The target was the Holliday junction resolvasome RuvABC endonuclease subunit from Bacillota.

Target sequence: MEGDFPDQGECHLNYIYGIDPSLSSTGVTIYDLETKRFVYIGSIQTTKIKSQKKRYHNALKLKHVYDSLSELKAKYPPTVIAIERGFSRFNTSTQVTYRVHGLINLLFYDVEQVYYPPKAIKEAVLSGNATKQQVQQAIKVLHLIRFVSEDESDSFAVCLTYLIKKDLIDYEKPALSNSEVRA

Starting binder sequence: SYKLFLAILEKMFFQAQKVKDKKEALDIFDRLSDRLFEENFDPNDPDFKKFMKKQLKKSRKELKKWLKAN

Co-folded model of the target and the binder:
């Protein structure tokens, strides 16, 4: 770093996060309110993280998620994080997902946190009766984005929901910046 | 599905209407149309392909007409 900081009162929190929590693949999308651009779309992968002892696999994976999110928070200081409330009785491992939520709650304790159920995200982007695949397809077209994974697409939908509900995004132009060249 | 295609097409049309520059609006609509077609293309469903081509052509014509009136 240059070692010369601007006035601390001018170092504002300029970023909106959309987070899709998952121990194996947490999706993160970050929007810059100042430039009106998506500056990060990615996922935190932990499937290949192993311990000599199986019972420590999840602890190492949780640490990696925490460390990765800590790095992002330092680089892109958020004003708000939007999080999908991913509870479903049809999924096998809601306990593990809620441990990731706990990490997020702790790490971002000083940041406003907004939760959206899946139906609210679907409704904001397309229709409350839409499937996740249909929402993902709409996002790919309407924002001219090619995602590496569904987790990226899902986190983008979370971030987009916040932006739509707060009238912070303009549909006059597609988001054509660096995302057009990915995949 | 036909419903998803039409829903996305409707949002594309509104997005293009908000673009200030008329040439840019049509260019953006054409790029969105190509992506919508690509995302829905199924070589085993020629009826849907024909439907998509017809709807995209119709919507493009309507957009051009609207841009002229503006």
């Amino acid at each position: 770093m240059e070692g010369d900081f601007p006035d601390q009162g001018e170092c504002h929190l300029n970023y909106i996060y959309g987070i899709d929590p998952s121990l194996s693949s947490t999706g993160v999308t970050i929007y810059d309110l100042e430039t009106k651009r998506f500056v990060y779309i990615g996922s935190i992968q932990t499937t290949k993280i192993k311990s000599q002892k199986k019972r420590y696999h999840n602890a190492l994976k949780l640490k990696h998620v925490y460390d990765s999110l800590s790095e992002l928070k330092a680089k892109y200081p958020p004003t708000v994080i939007a999080i999908e409330r991913g509870f479903s009785r049809f999924n096998t491992s809601t306990q593990v997902t809620y441990r990731v939520h706990g990490l997020i709650n702790l790490l971002f304790y000083d940041v406003e946190q907004v939760y959206y159920p899946p139906k609210a995200i679907k409704e904001a982007v397309l229709s409350g009766n839409a499937t996740k695949q249909q929402v993902q397809q709409a996002i790919k077209v309407l924002h001219l984005i090619r995602f590496v994974s569904e987790d990226e697409s899902d986190s983008f939908a979370v971030c987009l929901t916040y932006l739509i509900k707060k009238d912070l995004i303009d549909y006059e132009k597609p988001a054509l910046s660096n995302s057009e060249v990915r995949a | 599905s036909y419903k998803l295609f039409l829903a996305i097409l409707e949002k594309m049309f509104f997005q293009a209407q908000k673009v200030k520059d008329k040439k840019e609006a049509l260019d953006i609509f054409d790029r969105l149309s190509d992506r919508l077609f690509e995302e829905n293309f199924d070589p085993n469903d020629p009826d849907f392909k024909k439907f998509m081509k017809k709807q995209l052509k119709k919507s493009r014509k309507e957009l051009k007409k609207w841009l002229k009136a503006n």

All structures and binding outcomes described here were predicted by computation, and none was measured.

The first trial, I8T, was predicted to diminish binding greatly. In the starting design, I8 on the binder's first helix lay against a nonpolar patch formed by target A138, V141 and L142. The variant could not be placed on the target with confidence, so its contacts were unknown. Threonine is branched like isoleucine but is smaller and carries a hydroxyl, which probably made it a poor match for that patch.

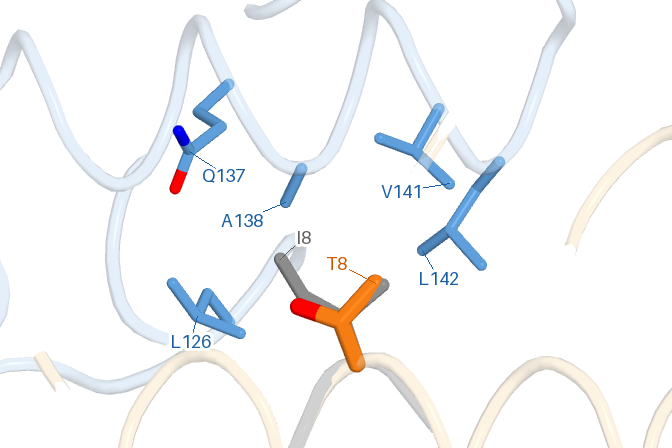
I8T laid onto the starting pose near target A138, V141 and L142, with the old side chain gray, the new one orange and target residues blue. Dashes in these pictures mark polar contacts in a single prediction; the description keeps to bonds found in a majority of the models.

Trial 2 combined I8V+R31V+N40R and was computed to be strongly unfavorable. Valine shortened the side chain at position 8. On the second helix, R31 had rested on target L144 and formed a salt bridge with target E180, while N40 had only grazed target Q137. No reliable pose emerged, and the loss could not be assigned to any one mutation. The starting design remained the running best.

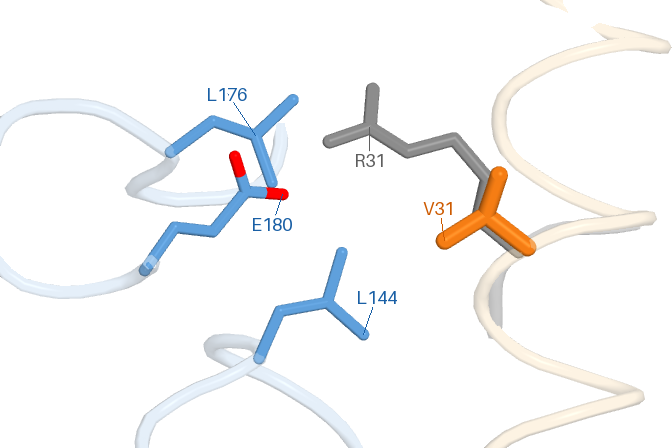
R31V laid onto the starting pose, beside target L144, L176 and E180.

N40L, in trial 3, was predicted to boost binding greatly. Leucine only brushed target Q137, as asparagine had, so the local contact did not explain the gain. Elsewhere, binder Q15 gained packing against target L142, K18 met target Y171, and the backbone of K20 hydrogen-bonded to target E172. In exchange, binder I28 left target P174, R31 lost its salt bridge, and the backbone of E39 lost a hydrogen bond to target Q137. Leucine favors a helix more than asparagine does and may have steadied this end of the second helix. N40L was carried forward.

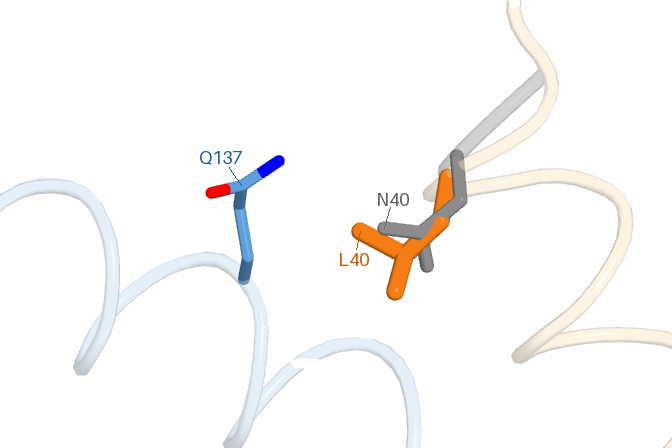
N40L beside target Q137.

In trial 4, F14L+K18R+E38R was computed to be highly unfavorable. Binder E38 had formed a salt bridge with target R146, whereas R38 held no stable contact, plausibly because it set one positive charge near another. On the first helix, position 14 lost its faint touch on target Y171, and position 18 traded packing on that tyrosine for a salt bridge with target D170. The hydrogen bonds from binder Q15 and K20 also disappeared. The charge reversal was a reasonable suspect, though it was not tested alone.

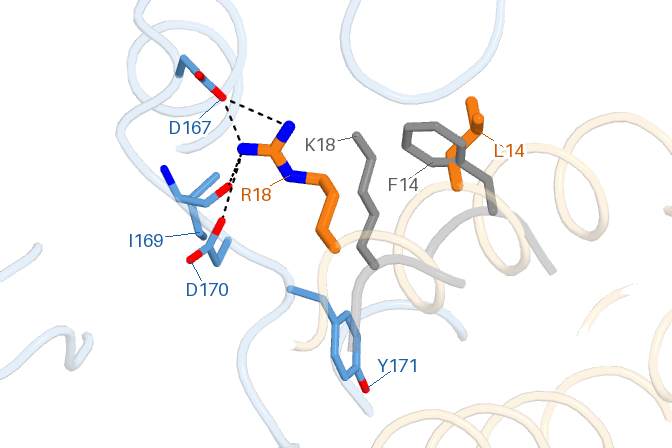
K18R and F14L near target D167, I169, D170 and Y171.

Trial 5 introduced K11A+F14K+L63F, which was predicted to boost binding. The binder shifted on the target. Where K11 had lain against target L126 and L142, the smaller A11 sat against target loop residues E172 and P174. K14 also reached target E172, while position 63, on the third helix, had no lasting contact before or after.

In the new pose, binder L4 gained target L126, A7 gained target P174, and K18 formed a salt bridge with target D170, although I8 and Q15 gave up some packing. A small residue at 11 and a positive one at 14 may have suited this acidic loop, but their effects were not separated. All three mutations joined N40L in the running best.

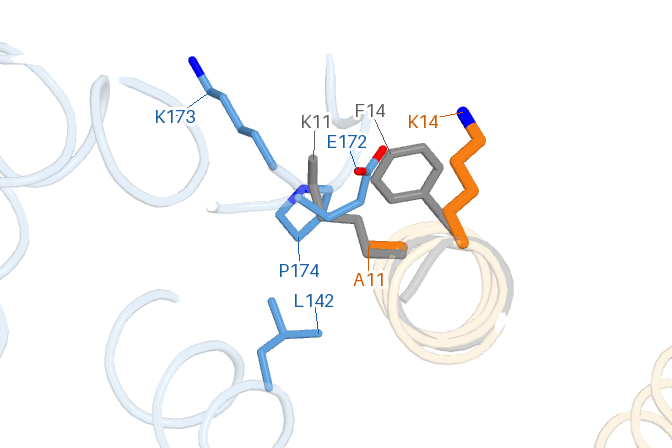
K11A and F14K near target L142, E172 and P174, with the old binder laid onto the new pose.

K3P, in trial 6, left predicted binding essentially unchanged. Binder K3 had skimmed target L176 and E180, and proline packed against target E180 and A183. Proline is often tolerated in the first turn of a helix, where its missing backbone NH matters little, which may explain why it cost nothing. The closer contact brought no clear advantage, and the mutation was not kept.

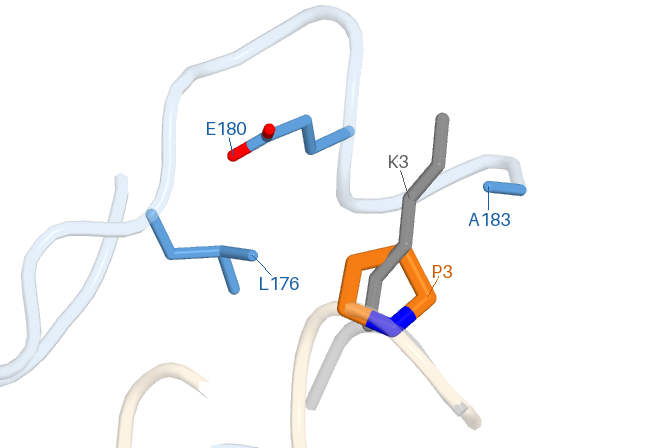
K3P with target L176, E180 and A183.

For trial 7, K3R+K14L+E39Y was computed to be very unfavorable. In the running best, K3 was peripheral, K14 leaned on target E172, and E39 lay across target K140 and V141 while its backbone hydrogen-bonded to target Q137. The mutations thus removed two charges that had each been near an opposite charge on the target. That could have contributed, but the variant had no dependable pose in which to examine it.

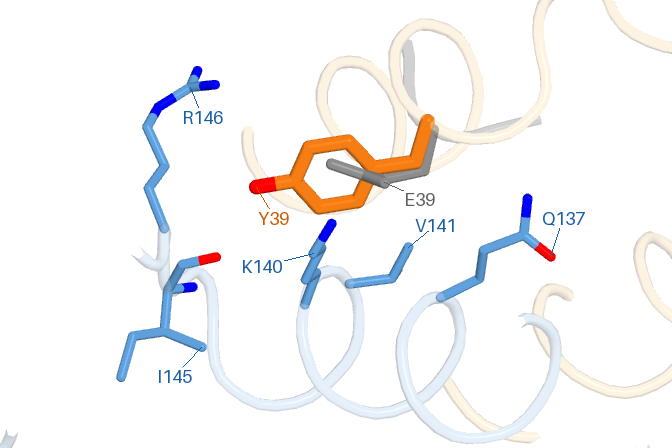
E39Y laid onto the running best's pose, near target Q137, K140 and V141.

A7I+R35Q+L40T, the eighth trial, was predicted to diminish binding sharply. Binder A7 had fitted against target P174 and L176, and L40 against target Q137. R35 had hydrogen-bonded to the backbone of target K140 and I145 while lying along target V141, L144 and R146. The variant's placement was too uncertain to give new contacts. Crowding at 7, shorter reach at 35 and a poorer helix former at 40 were all possible causes.

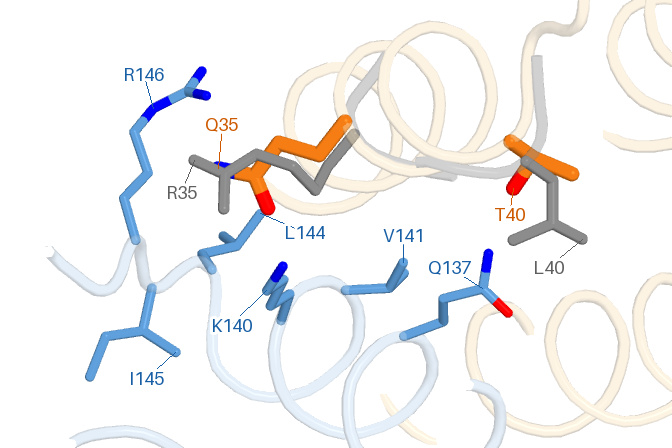
R35Q and L40T laid onto the running best's pose, near target Q137, K140, I145 and R146.

Trial 9, M12I+K14R+L32Y, was computed to be about neutral. I12 stayed at the fringe of the interface, and R14 met target E172 as lysine had. Y32 kept the leucine's contacts with target L142 and L144 and added target V141. Binder I8 regained target L142, but Q15 lost its hydrogen bond to that residue's backbone. Position 32 apparently had room for an aromatic ring, though the running best did not change.

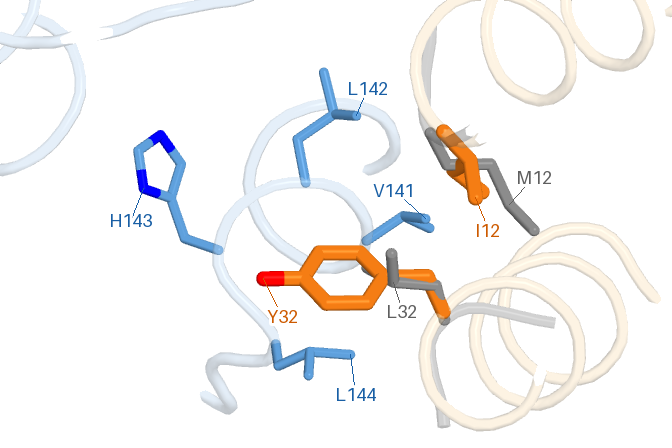
L32Y and M12I beside target V141, L142, H143 and L144.

In trial 10, R35D+E38D+L40T was predicted to diminish binding by a wide margin. D35 retained only the contact with target V141 and lost both hydrogen bonds to the target backbone. Unlike arginine, a charged aspartate side chain cannot donate hydrogen bonds to carbonyls. D38 kept its negative charge but lost the salt bridge with target R146, suggesting that reach mattered too. T40 no longer met target Q137. Any of these losses could have contributed.

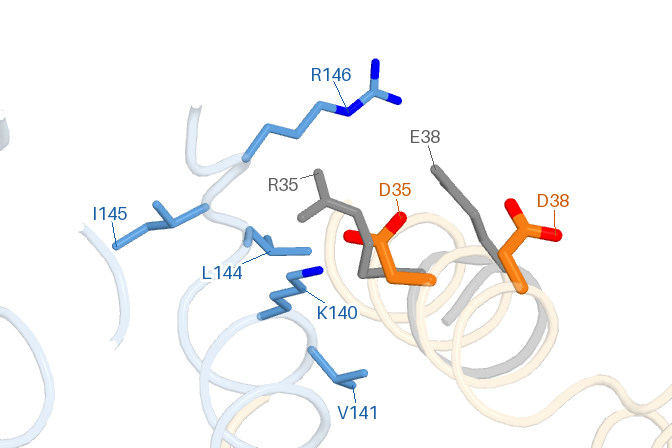
R35D and E38D with target K140, V141, I145 and R146.

L56F, in trial 11, made no appreciable difference to predicted binding. This position lay on the binder's third helix, and neither leucine nor phenylalanine made a persistent contact with the target. Exchanging one hydrophobic residue for another away from the interface seemed to be tolerated, and L56 was retained.

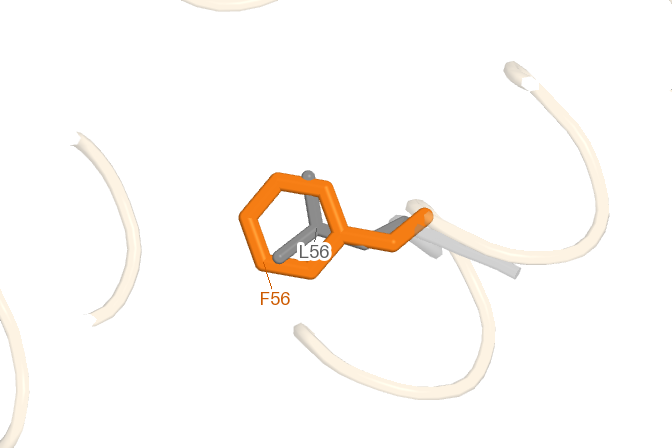
L56F, with no target residue close enough to be drawn.

Trial 12 brought A7M+K18R+E38K, computed to be strongly unfavorable. The pose shifted, with M7 lying on target L126 instead of target P174 and L176, and binder A11 leaving target E172 and P174 for target L142. R18 rested on target Y171 without the lysine's salt bridges to target D170 and E172, and K38 lost the pairing with target R146. Bulk at position 7 may have pushed the first helix off the loop, but the charge reversal at 38 offered another explanation for the outcome.

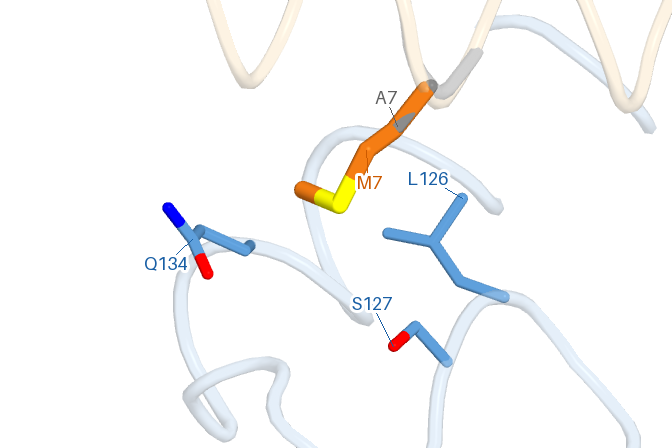
A7M near target L126, S127 and Q134, with the old binder laid onto the new pose.

E39Y alone, in trial 13, was predicted to diminish binding greatly. Tyrosine preserved the packing on target K140 and V141 and the backbone hydrogen bond to target Q137, and binder I8 even regained target L142. The contacts therefore did not explain the result. Glutamate may have offered a charge and shape better suited to the area around target K140. This mutation could have been enough to account for trial 7, although its partners there were not thereby cleared.

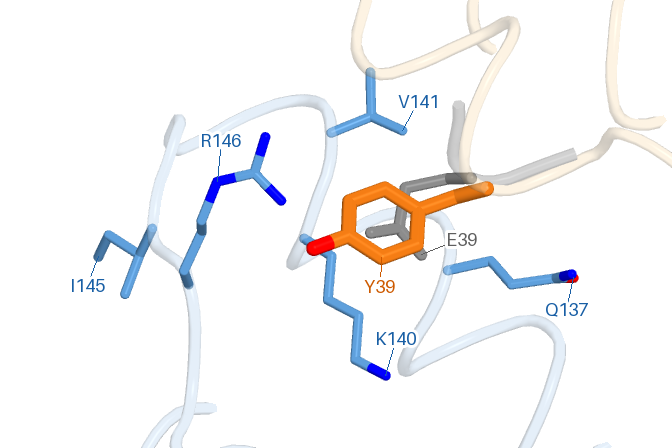
E39Y beside target Q137, K140 and V141.

In trial 14, Q17K was computed to be roughly neutral. Although position 17 belonged to the first helix, neither glutamine nor lysine engaged the target consistently. Its neighbor K18 paired with the target's acidic loop, but the added charge found no such partner, presumably because adjacent helical residues point in different directions. The mutation was set aside.

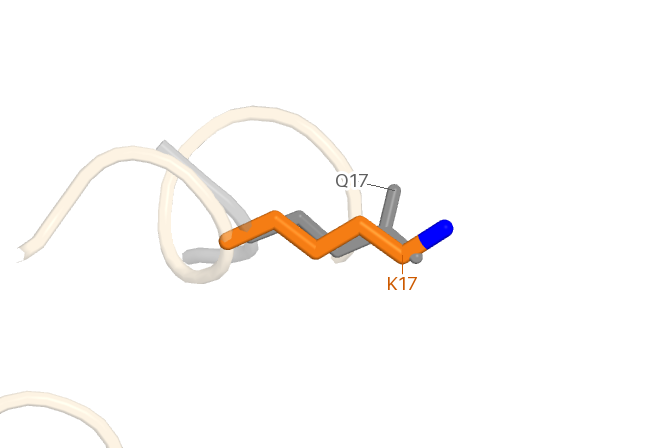
Q17K, with no target residue near enough to appear.

Trial 15, L32M, left predicted binding about where it was. Methionine covered target L142 and L144 just as leucine had, consistent with a site that accepted several largely nonpolar shapes. Binder Q15 gained packing on target E172, and E39 on target Q137, without a clear benefit. The running best kept L32.

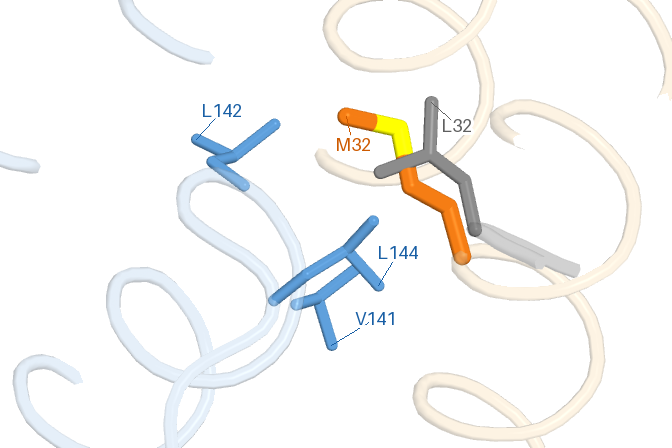
L32M against target V141, L142 and L144.

L4I+Q15L+E39D, in trial 16, was computed to be highly unfavorable. I4 kept target Q134 but exchanged target L126 for target L176. L15 lay against target L142 and E172, but its side chain could not replace the glutamine's hydrogen bond to the target backbone. D39 still touched target K140 and V141 but lost the backbone hydrogen bond to target Q137. The missing polar contacts may have outweighed the new packing, though no single mutation could be blamed.

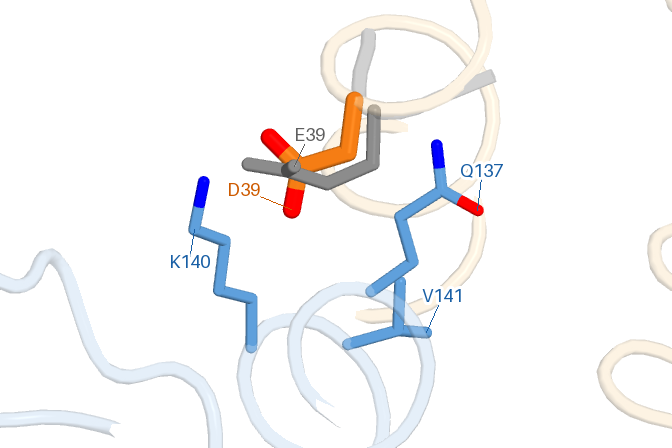
E39D with target Q137, K140 and V141.

In trial 17, K3P+K14R+I28L was predicted neither to boost nor to diminish binding appreciably. P3 rested on target E180, and L28 grazed target L144, where I28 had made no stable contact. R14 added a salt bridge with target E172 and a hydrogen bond to the backbone of target K173. Such bonds can yield little at an exposed edge, where water competes for them, which may have been the case here. None of these mutations was kept.

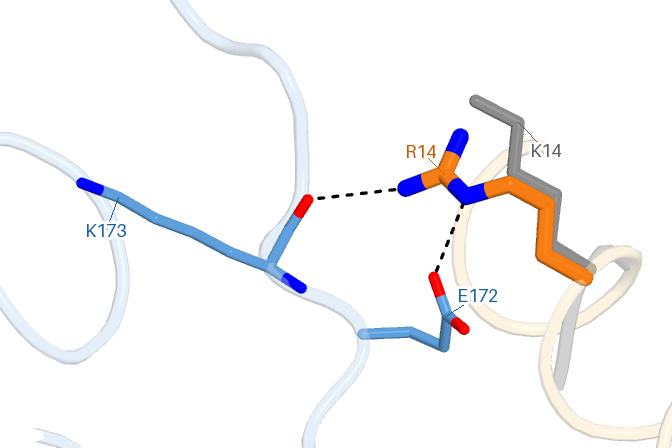
K14R beside target E172 and K173.

R35W, in trial 18, was computed to be very unfavorable. Tryptophan spread over target K140, L144, I145 and R146 but made neither of the arginine's hydrogen bonds to the target backbone. This single mutation suggested that those bonds were worth more than broad packing, even with arginine close to the like charge of target R146. The same reading fitted the combinations containing R35Q and R35D.

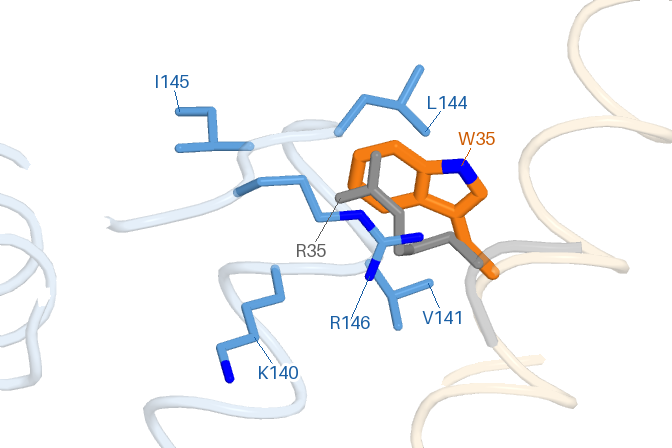
R35W among target K140, V141, L144, I145 and R146.

The best design overall came from trial 5. It carried K11A+F14K+N40L+L63F and was predicted to bind far better than the starting design, with a confidently modelled interface.

Final binder sequence: SYKLFLAILEAMFKQAQKVKDKKEALDIFDRLSDRLFEELFDPNDPDFKKFMKKQLKKSRKEFKKWLKAN

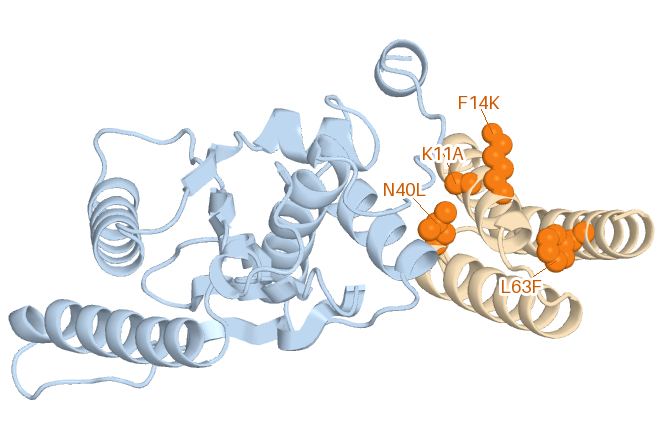
The whole final complex, with the target pale blue, the binder pale orange and side chains that differ from the start as orange spheres.

Taken together, the predictions favored a binder whose first two helices covered the nonpolar patch around target A138, V141, L142 and L144. Binder I8, L32 and L36 supplied the hydrophobic center, flanked by L4 and R31. Position 8 favored isoleucine over the smaller, polar threonine, while position 32 accepted methionine and, in combination, tyrosine. Along the target loop from D170 to L176, the favored arrangement had alanines at binder positions 7 and 11, lysine or arginine at 14 and lysine at 18, with Q15 bonding to the backbone of target L142 nearby. These latter preferences rested on combined mutations and were less certain.

On the second helix, the predictions favored arginine at 35 to reach the target backbone, glutamate at 38 to pair with target R146, glutamate at 39 beside target K140, and leucine at 40. Single mutations argued against threonine at 8, tryptophan at 35 and tyrosine at 39. Combinations also cautioned against bulk at 7, shorter acids at 38 and 39, and a positive charge at 38. The single substitutions at 3, 17 and 56 changed little, and added contacts alone were no assurance of better predicted binding.